# Mutations in a nanobody designed against a ModE family regulator

The target was a putative ModE family transcriptional regulator from Brevundimonas.

Target sequence: MSDAPRLWFQIRIGEGRFGPGKAELLAHIRDTGSISAAARAMSMSYRRAWTLLDAVNALTGVPVVETERGGASGGGAKLTPRGEALLAAYEQLRAALDVTAASTLRDLAAMDPAGE

Starting nanobody, numbered sequentially along the chain: QVQLQESGGGLVQPGGSLRLSCAASGLTSSIDTMGWFRQAPGKEREFVAMILTNYAYTDYADSVKGRFTISRDNGKNTVYLQMDSLKPEDTAVYYCAASPREWDDLDHPEDYNSWGQGTQVTVSS

Modelled complex:
Amino acid sequence: MSDAPRLWFQIRIGEGRFGPGKAELLAHIRDTGSISAAARAMSMSYRRAWTLLDAVNALTGVPVVETERGGASGGGAKLTPRGEALLAAYEQLRAALDVTAASTLRDLAAMDPAGE
Amino acid sequence: QVQLQESGGGLVQPGGSLRLSCAASGLTSSIDTMGWFRQAPGKEREFVAMILTNYAYTDYADSVKGRFTISRDNGKNTVYLQMDSLKPEDTAVYYCAASPREWDDLDHPEDYNSWGQGTQVTVSS
Repeated sequence: MSDAPRLWFQIRIGEGRFGPGKAELLAHIRDTGSISAAARAMSMSYRRAWTLLDAVNALTGVPVVETERGGASGGGAKLTPRGEALLAAYEQLRAALDVTAASTLRDLAAMDPAGE
Repeated sequence: QVQLQESGGGLVQPGGSLRLSCAASGLTSSIDTMGWFRQAPGKEREFVAMILTNYAYTDYADSVKGRFTISRDNGKNTVYLQMDSLKPEDTAVYYCAASPREWDDLDHPEDYNSWGQGTQVTVSS
């Protein structure tokens, strides 16, 4: 059985893009407080995670993550207010689109064009 | 386990064309993205093109935009790379890659978990 149809989208901002990969990264940073932990959760290297964060910073024109070295409990990371706003907007949009698309996706799932 | 096999490489003159093919087999229902990378001697493997296999979305490295076209075969697990207006700097081993991810940021080798053996493309002046 092939995978059920599902919604995929990205948001274009100038020359850049904000879609599922960048959103997932920000969500993991928000939830874990650690860029390293977020990278591991997504099976990517720390360097690759920073490459994606740099791309998000280019979209916003300001940092979306702030880091702390040598703090009371050691290093960590959290979203800046701009990073939190961007992620919240994406998550709200995704939730609304999922609701709006629900019946269409059920109809597509009922189709069997190839007979597989 | 997904197996990928490239074909269609060869020797071509500058300005010429080649069409690479990549056939996927095995657990192909787990593939959501396929892409092409290339590696010239002494350089790192670099992104060429990708396609979300269930959508019309494609993306390309700047160096090949307008010259290369990625596509897929209807009803089969095969992707193609049509390479037109070839230049000597396109000389490389070309690798097919697959990923179970549908991210819009699949332009790095780390984003792919299955790889073909590679096919040599040589553009000689």

All structures and binding outcomes here are computed predictions, with no experimental measurements behind them.

## Y57->E

Binder Y57, in CDR2, packed against target Q10 and hydrogen-bonded to target R17. The Y57->E mutant was predicted to be a better binder than the starting design and became the reference.

E57 lay against target W8. Binder N54 also reached target R6, while binder D105 gained a salt bridge to target R17 and lost a backbone hydrogen bond to target R48. An acid may suit this arginine-rich surface, although E57 formed no salt bridge itself at this stage.

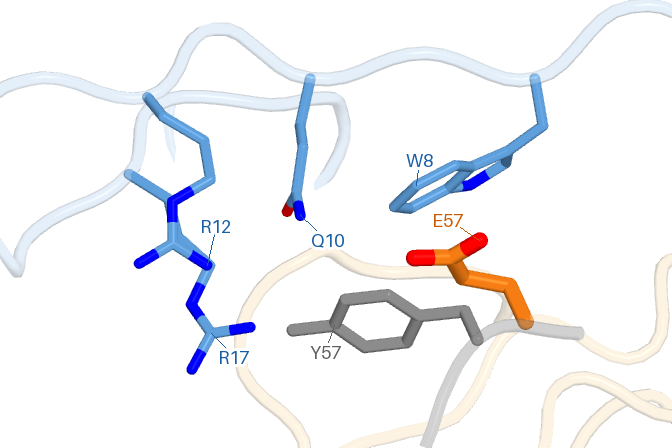
Y57->E near target W8, Q10, R12 and R17, with the old side chain gray, the new one orange and target residues blue. Throughout, dashed lines are the polar contacts of just the one model drawn; the discussion ignores those that don't recur across predictions.

## E110->L

In CDR3, binder E110 hydrogen-bonded to the side chain and backbone of target S45 and rested against target R48. For E110->L, the predicted verdict was strongly unfavorable.

No reliable pose emerged. Leucine's side chain cannot form hydrogen bonds, so the loss of a polar anchor is a likely cause.

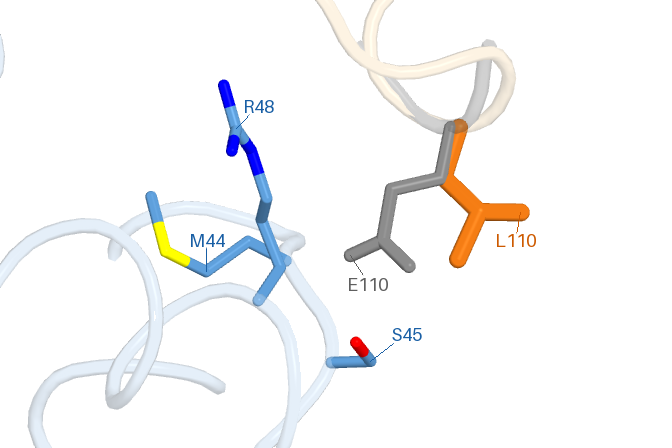
E110->L beside target M44, S45 and R48.

## N54->R

Binder N54, in CDR2, leaned on target R6. Following N54->R, predicted binding was essentially unaltered, and the asparagine was kept.

R54 preserved that contact and hydrogen-bonded to the backbone of target S2, but brought its positive charge close to target R6. The two effects may have cancelled.

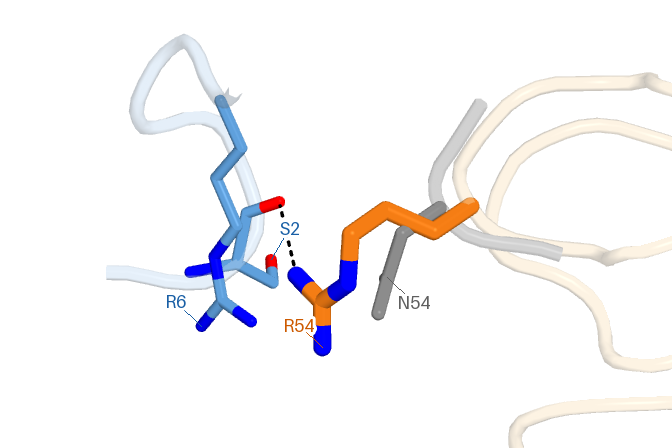
N54->R with target S2 and R6.

## R101->S

Binder R101, in CDR3, donated a hydrogen bond to the backbone of target M42. The R101->S mutant was expected to be a far worse binder.

It could not be placed on the target with confidence. Serine is presumably too short to reach the backbone that arginine held.

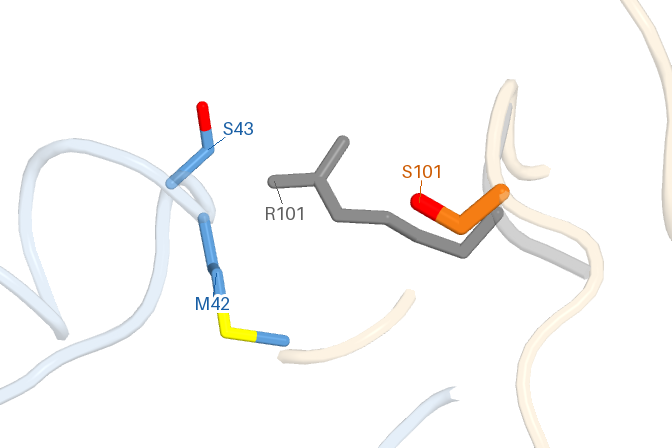
R101->S next to target M42 and S43.

## E57->S

Binder E57 lay against target W8 in the reference. With E57->S, the computed verdict on binding was unfavorable.

Serine only grazed target W8. Binder D105 regained its backbone bond to target R48, but binder N54 and W103 lost their packing on target R6 and P20, respectively. Since tyrosine also fared worse than glutamate, charge may have mattered as well as reach.

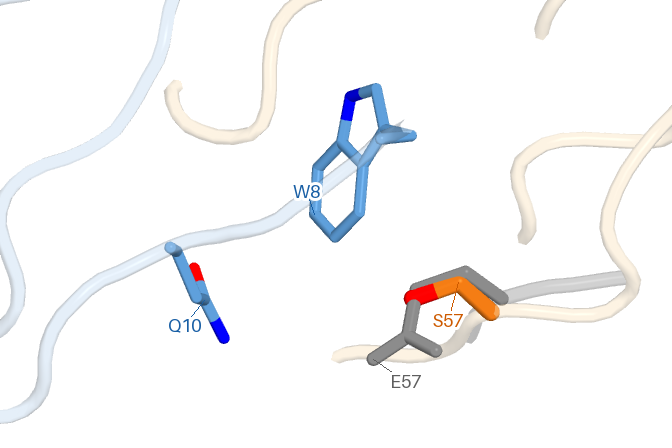
E57->S near target W8 and Q10.

## D104->G

Binder D104, in CDR3, hydrogen-bonded to the backbone of target G19, G21 and K22, packed against target G19 and P20, and formed a salt bridge with target K22. After D104->G, predicted binding was sharply reduced.

The complex had no dependable pose. Glycine removes the entire side chain and makes a loop more flexible, and either could have unsettled CDR3.

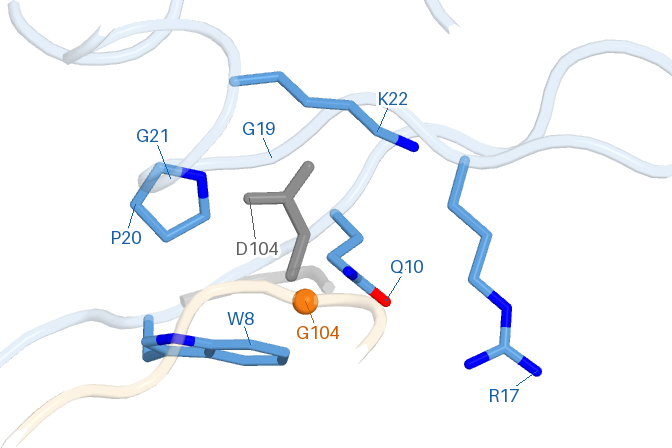
D104->G with target W8, Q10, R17 and G19 to K22.

## D59->N

Binder D59, in CDR2, formed a salt bridge with target R17. D59->N was predicted to be roughly neutral for binding and was not carried forward.

N59 still touched target R17, and binder E57 gained a salt bridge to it and a hydrogen bond to target Q10, perhaps compensating for the missing charge. Three binder contacts disappeared: N54 with target R6, W103 with target E24, and D105 with target R17.

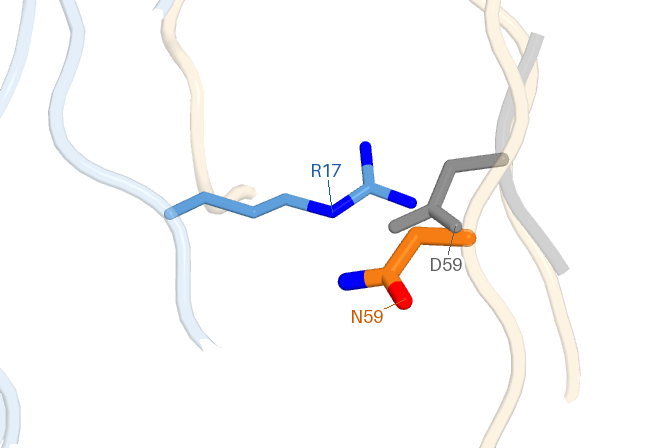
D59->N beside target R17.

## D104->M

Binder D104 held the target's G19 to K22 segment through hydrogen bonds, packing and a salt bridge. The predicted verdict on D104->M was neutral, and aspartate stayed.

Methionine packed against target W8 and R17 instead. Binder D105 regained its backbone bond to target R48 but left target L52, and binder W103 lost contact with target E24 and M44. Taken with the glycine mutant, this suggests that the position needed a side chain engaging the target, whether by polar bonds or by packing.

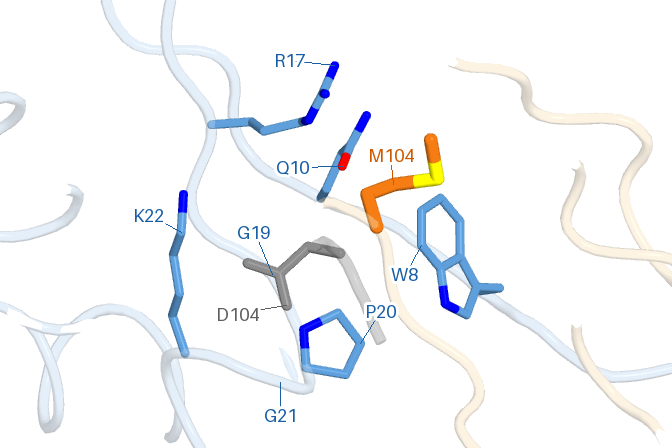
D104->M with target W8, Q10, R17 and G19 to K22.

## E102->D

Binder E102, in CDR3, hydrogen-bonded to target W8 through its own backbone. Following E102->D, modelled binding was about the same, and the reference was retained.

D102 kept this bond and packed against target W8. Shortening the side chain probably cost little because both the charge and the backbone contact survived.

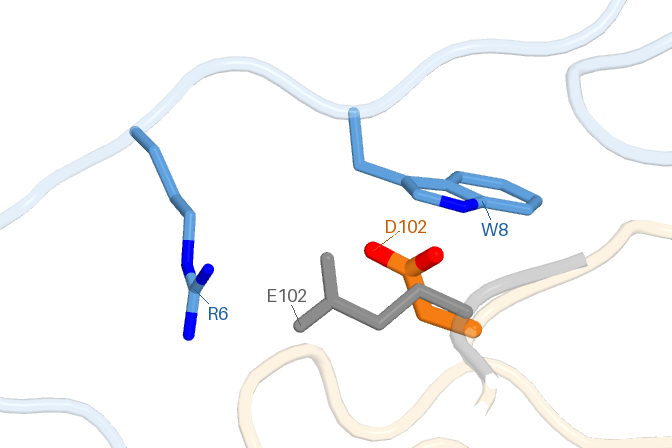
E102->D near target R6 and W8.

## R101->F

Binder R101 reached the backbone of target M42 with a hydrogen bond. R101->F was predicted to give a worse binder.

The ring barely brushed target M42 and S43. Binder W103 lost its hydrogen bond to target E24, while binder D105 recovered its backbone bond to target R48. Phenylalanine was less damaging than serine, so bulk may have helped, but the position appeared to prefer a long hydrogen-bond donor.

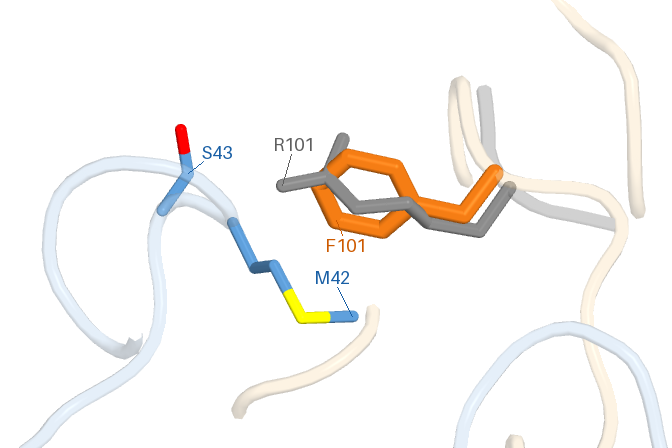
R101->F next to target M42 and S43.

## D105->Q

Binder D105, in CDR3, formed salt bridges with target R17 and K22 and packed against target L52. For D105->Q, the predicted verdict was strongly favorable, and this mutant, which also carried Y57->E, became the reference.

Q105 hydrogen-bonded to target K22 and packed against both it and target L52. The salt bridges were gone, as were the contacts of binder W103 with target P20 and E24. A longer, neutral side chain may be easier to bury beside a leucine, though the contacts alone do not explain so large a gain.

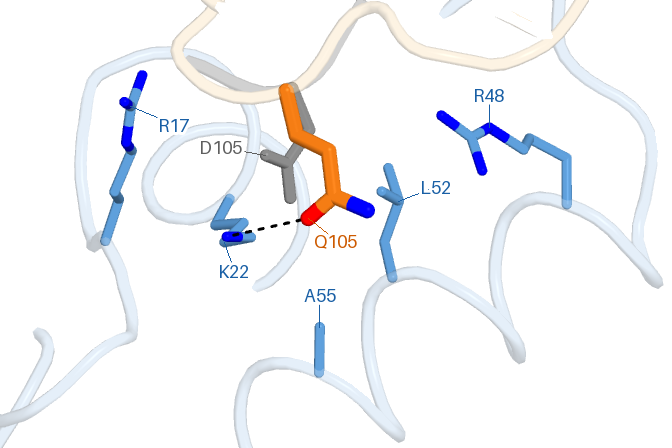
D105->Q among target R17, K22, R48, L52 and A55.

## Y55->F

Binder Y55, in CDR2, packed against target R6 and W8 and hydrogen-bonded to the former. After Y55->F, predicted binding was enhanced, and the mutation joined the reference.

F55 retained both packing contacts without the hydrogen bond. Target R17 gained a salt bridge from binder E57 and a hydrogen bond from the backbone of binder T58. Removing the hydroxyl may have let CDR2 settle more favorably.

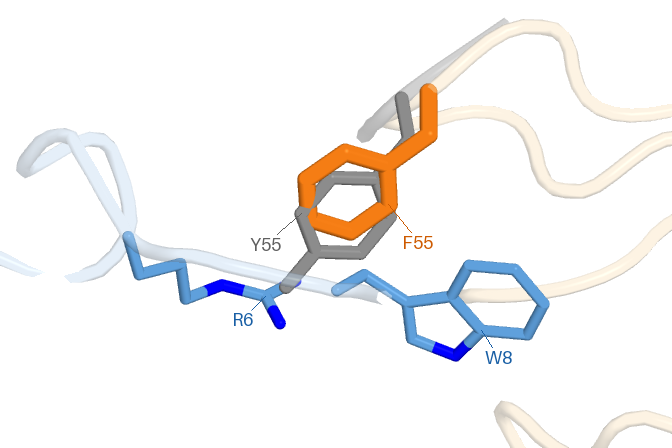
Y55->F against target R6 and W8.

## F55->E

The ring of binder F55 rested on target R6 and W8. The F55->E mutant was predicted to bind less well than the reference.

Glutamate made no lasting contact with the target. Binder D32, in CDR1, gained a salt bridge to target R6, but the bond between binder T58 and target R17 was lost. Ring packing seemed more valuable here than a charge complementary to the arginine.

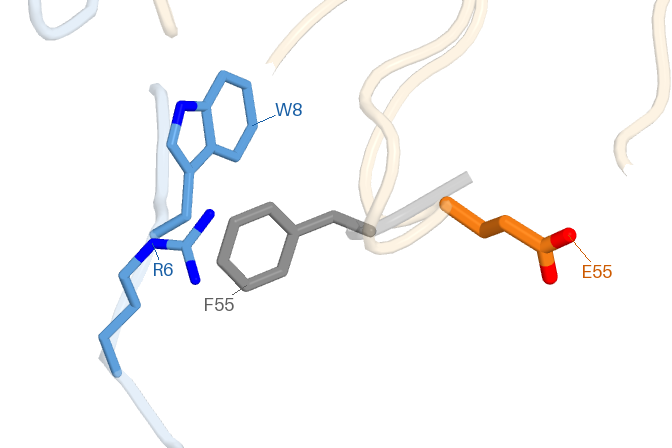
F55->E near target R6 and W8.

## D107->Y

Binder D107, in CDR3, formed a salt bridge with target R48. The computed verdict on D107->Y was strongly unfavorable.

No trustworthy binding pose was found. The lost charge pair, the bulk of the ring, or both could have been responsible.

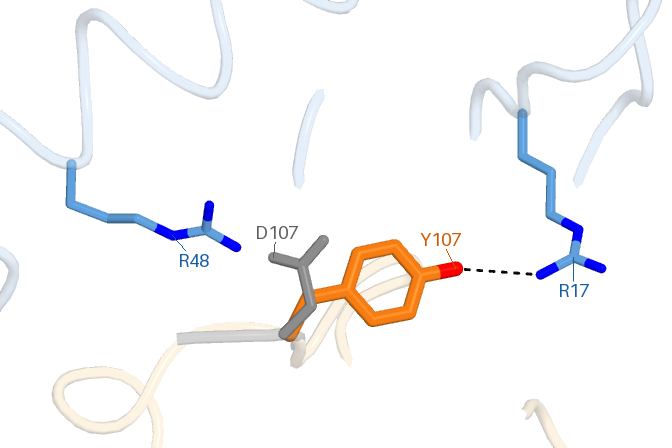
D107->Y with target R17 and R48.

## E102->F

In the reference, binder E102 now formed a salt bridge with target R6, besides packing on target W8 and bonding to it through the backbone. Following E102->F, predicted binding was greatly reduced.

F102 packed against both residues but made neither polar interaction. Binder T58 lost its bond to target R17, and gains between binder D32 and target R6 and between binder W103 and target E24 did not compensate. Given that aspartate was tolerated earlier, this position probably needed an acid that left the backbone bond intact.

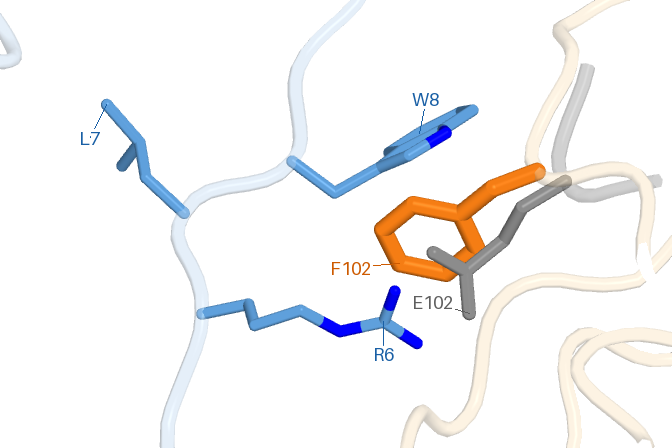
E102->F beside target R6, L7 and W8.

## The final design and what the target favors

The best design was Y55->F/Y57->E/D105->Q, which had a confidently modelled interface and was predicted to bind far better than the starting nanobody.

Final sequence: QVQLQESGGGLVQPGGSLRLSCAASGLTSSIDTMGWFRQAPGKEREFVAMILTNFAETDYADSVKGRFTISRDNGKNTVYLQMDSLKPEDTAVYYCAASPREWDQLDHPEDYNSWGQGTQVTVSS

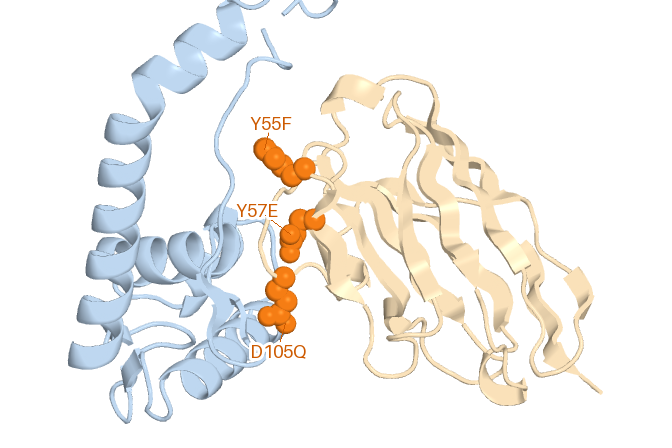
The final complex, with the target pale blue, the binder pale orange and side chains that differ from the start as orange spheres.

In CDR2, the predictions favored phenylalanine at binder position 55, against target R6 and W8, and glutamate at 57, which finally contacted target W8, Q10 and R17. Binder positions 54 and 59 each tolerated the substitution tried.

CDR3 carried most of the interface. There the predictions favored a long donor at binder position 101 for the backbone of target M42 and S43, an acid at 102 near target R6 and W8, and aspartate or methionine at 104. They also favored neutral glutamine at 105, against target K22 and L52, and acids at 107 and 110 facing target R48 and S45. Binder L52 (on target W8), W103 (on target G21, M42 and M44), and H108 and D111 (both on target R48) contributed contacts but were never varied.

The predictions argued against shrinking binder positions 57, 101 or 104 to serine or glycine, and against replacing the polar side chains at 101, 102, 107 or 110 with rings or leucine. Although the target surface was rich in basic residues, they favored acids only in particular places, preferring uncharged side chains at binder positions 55 and 105.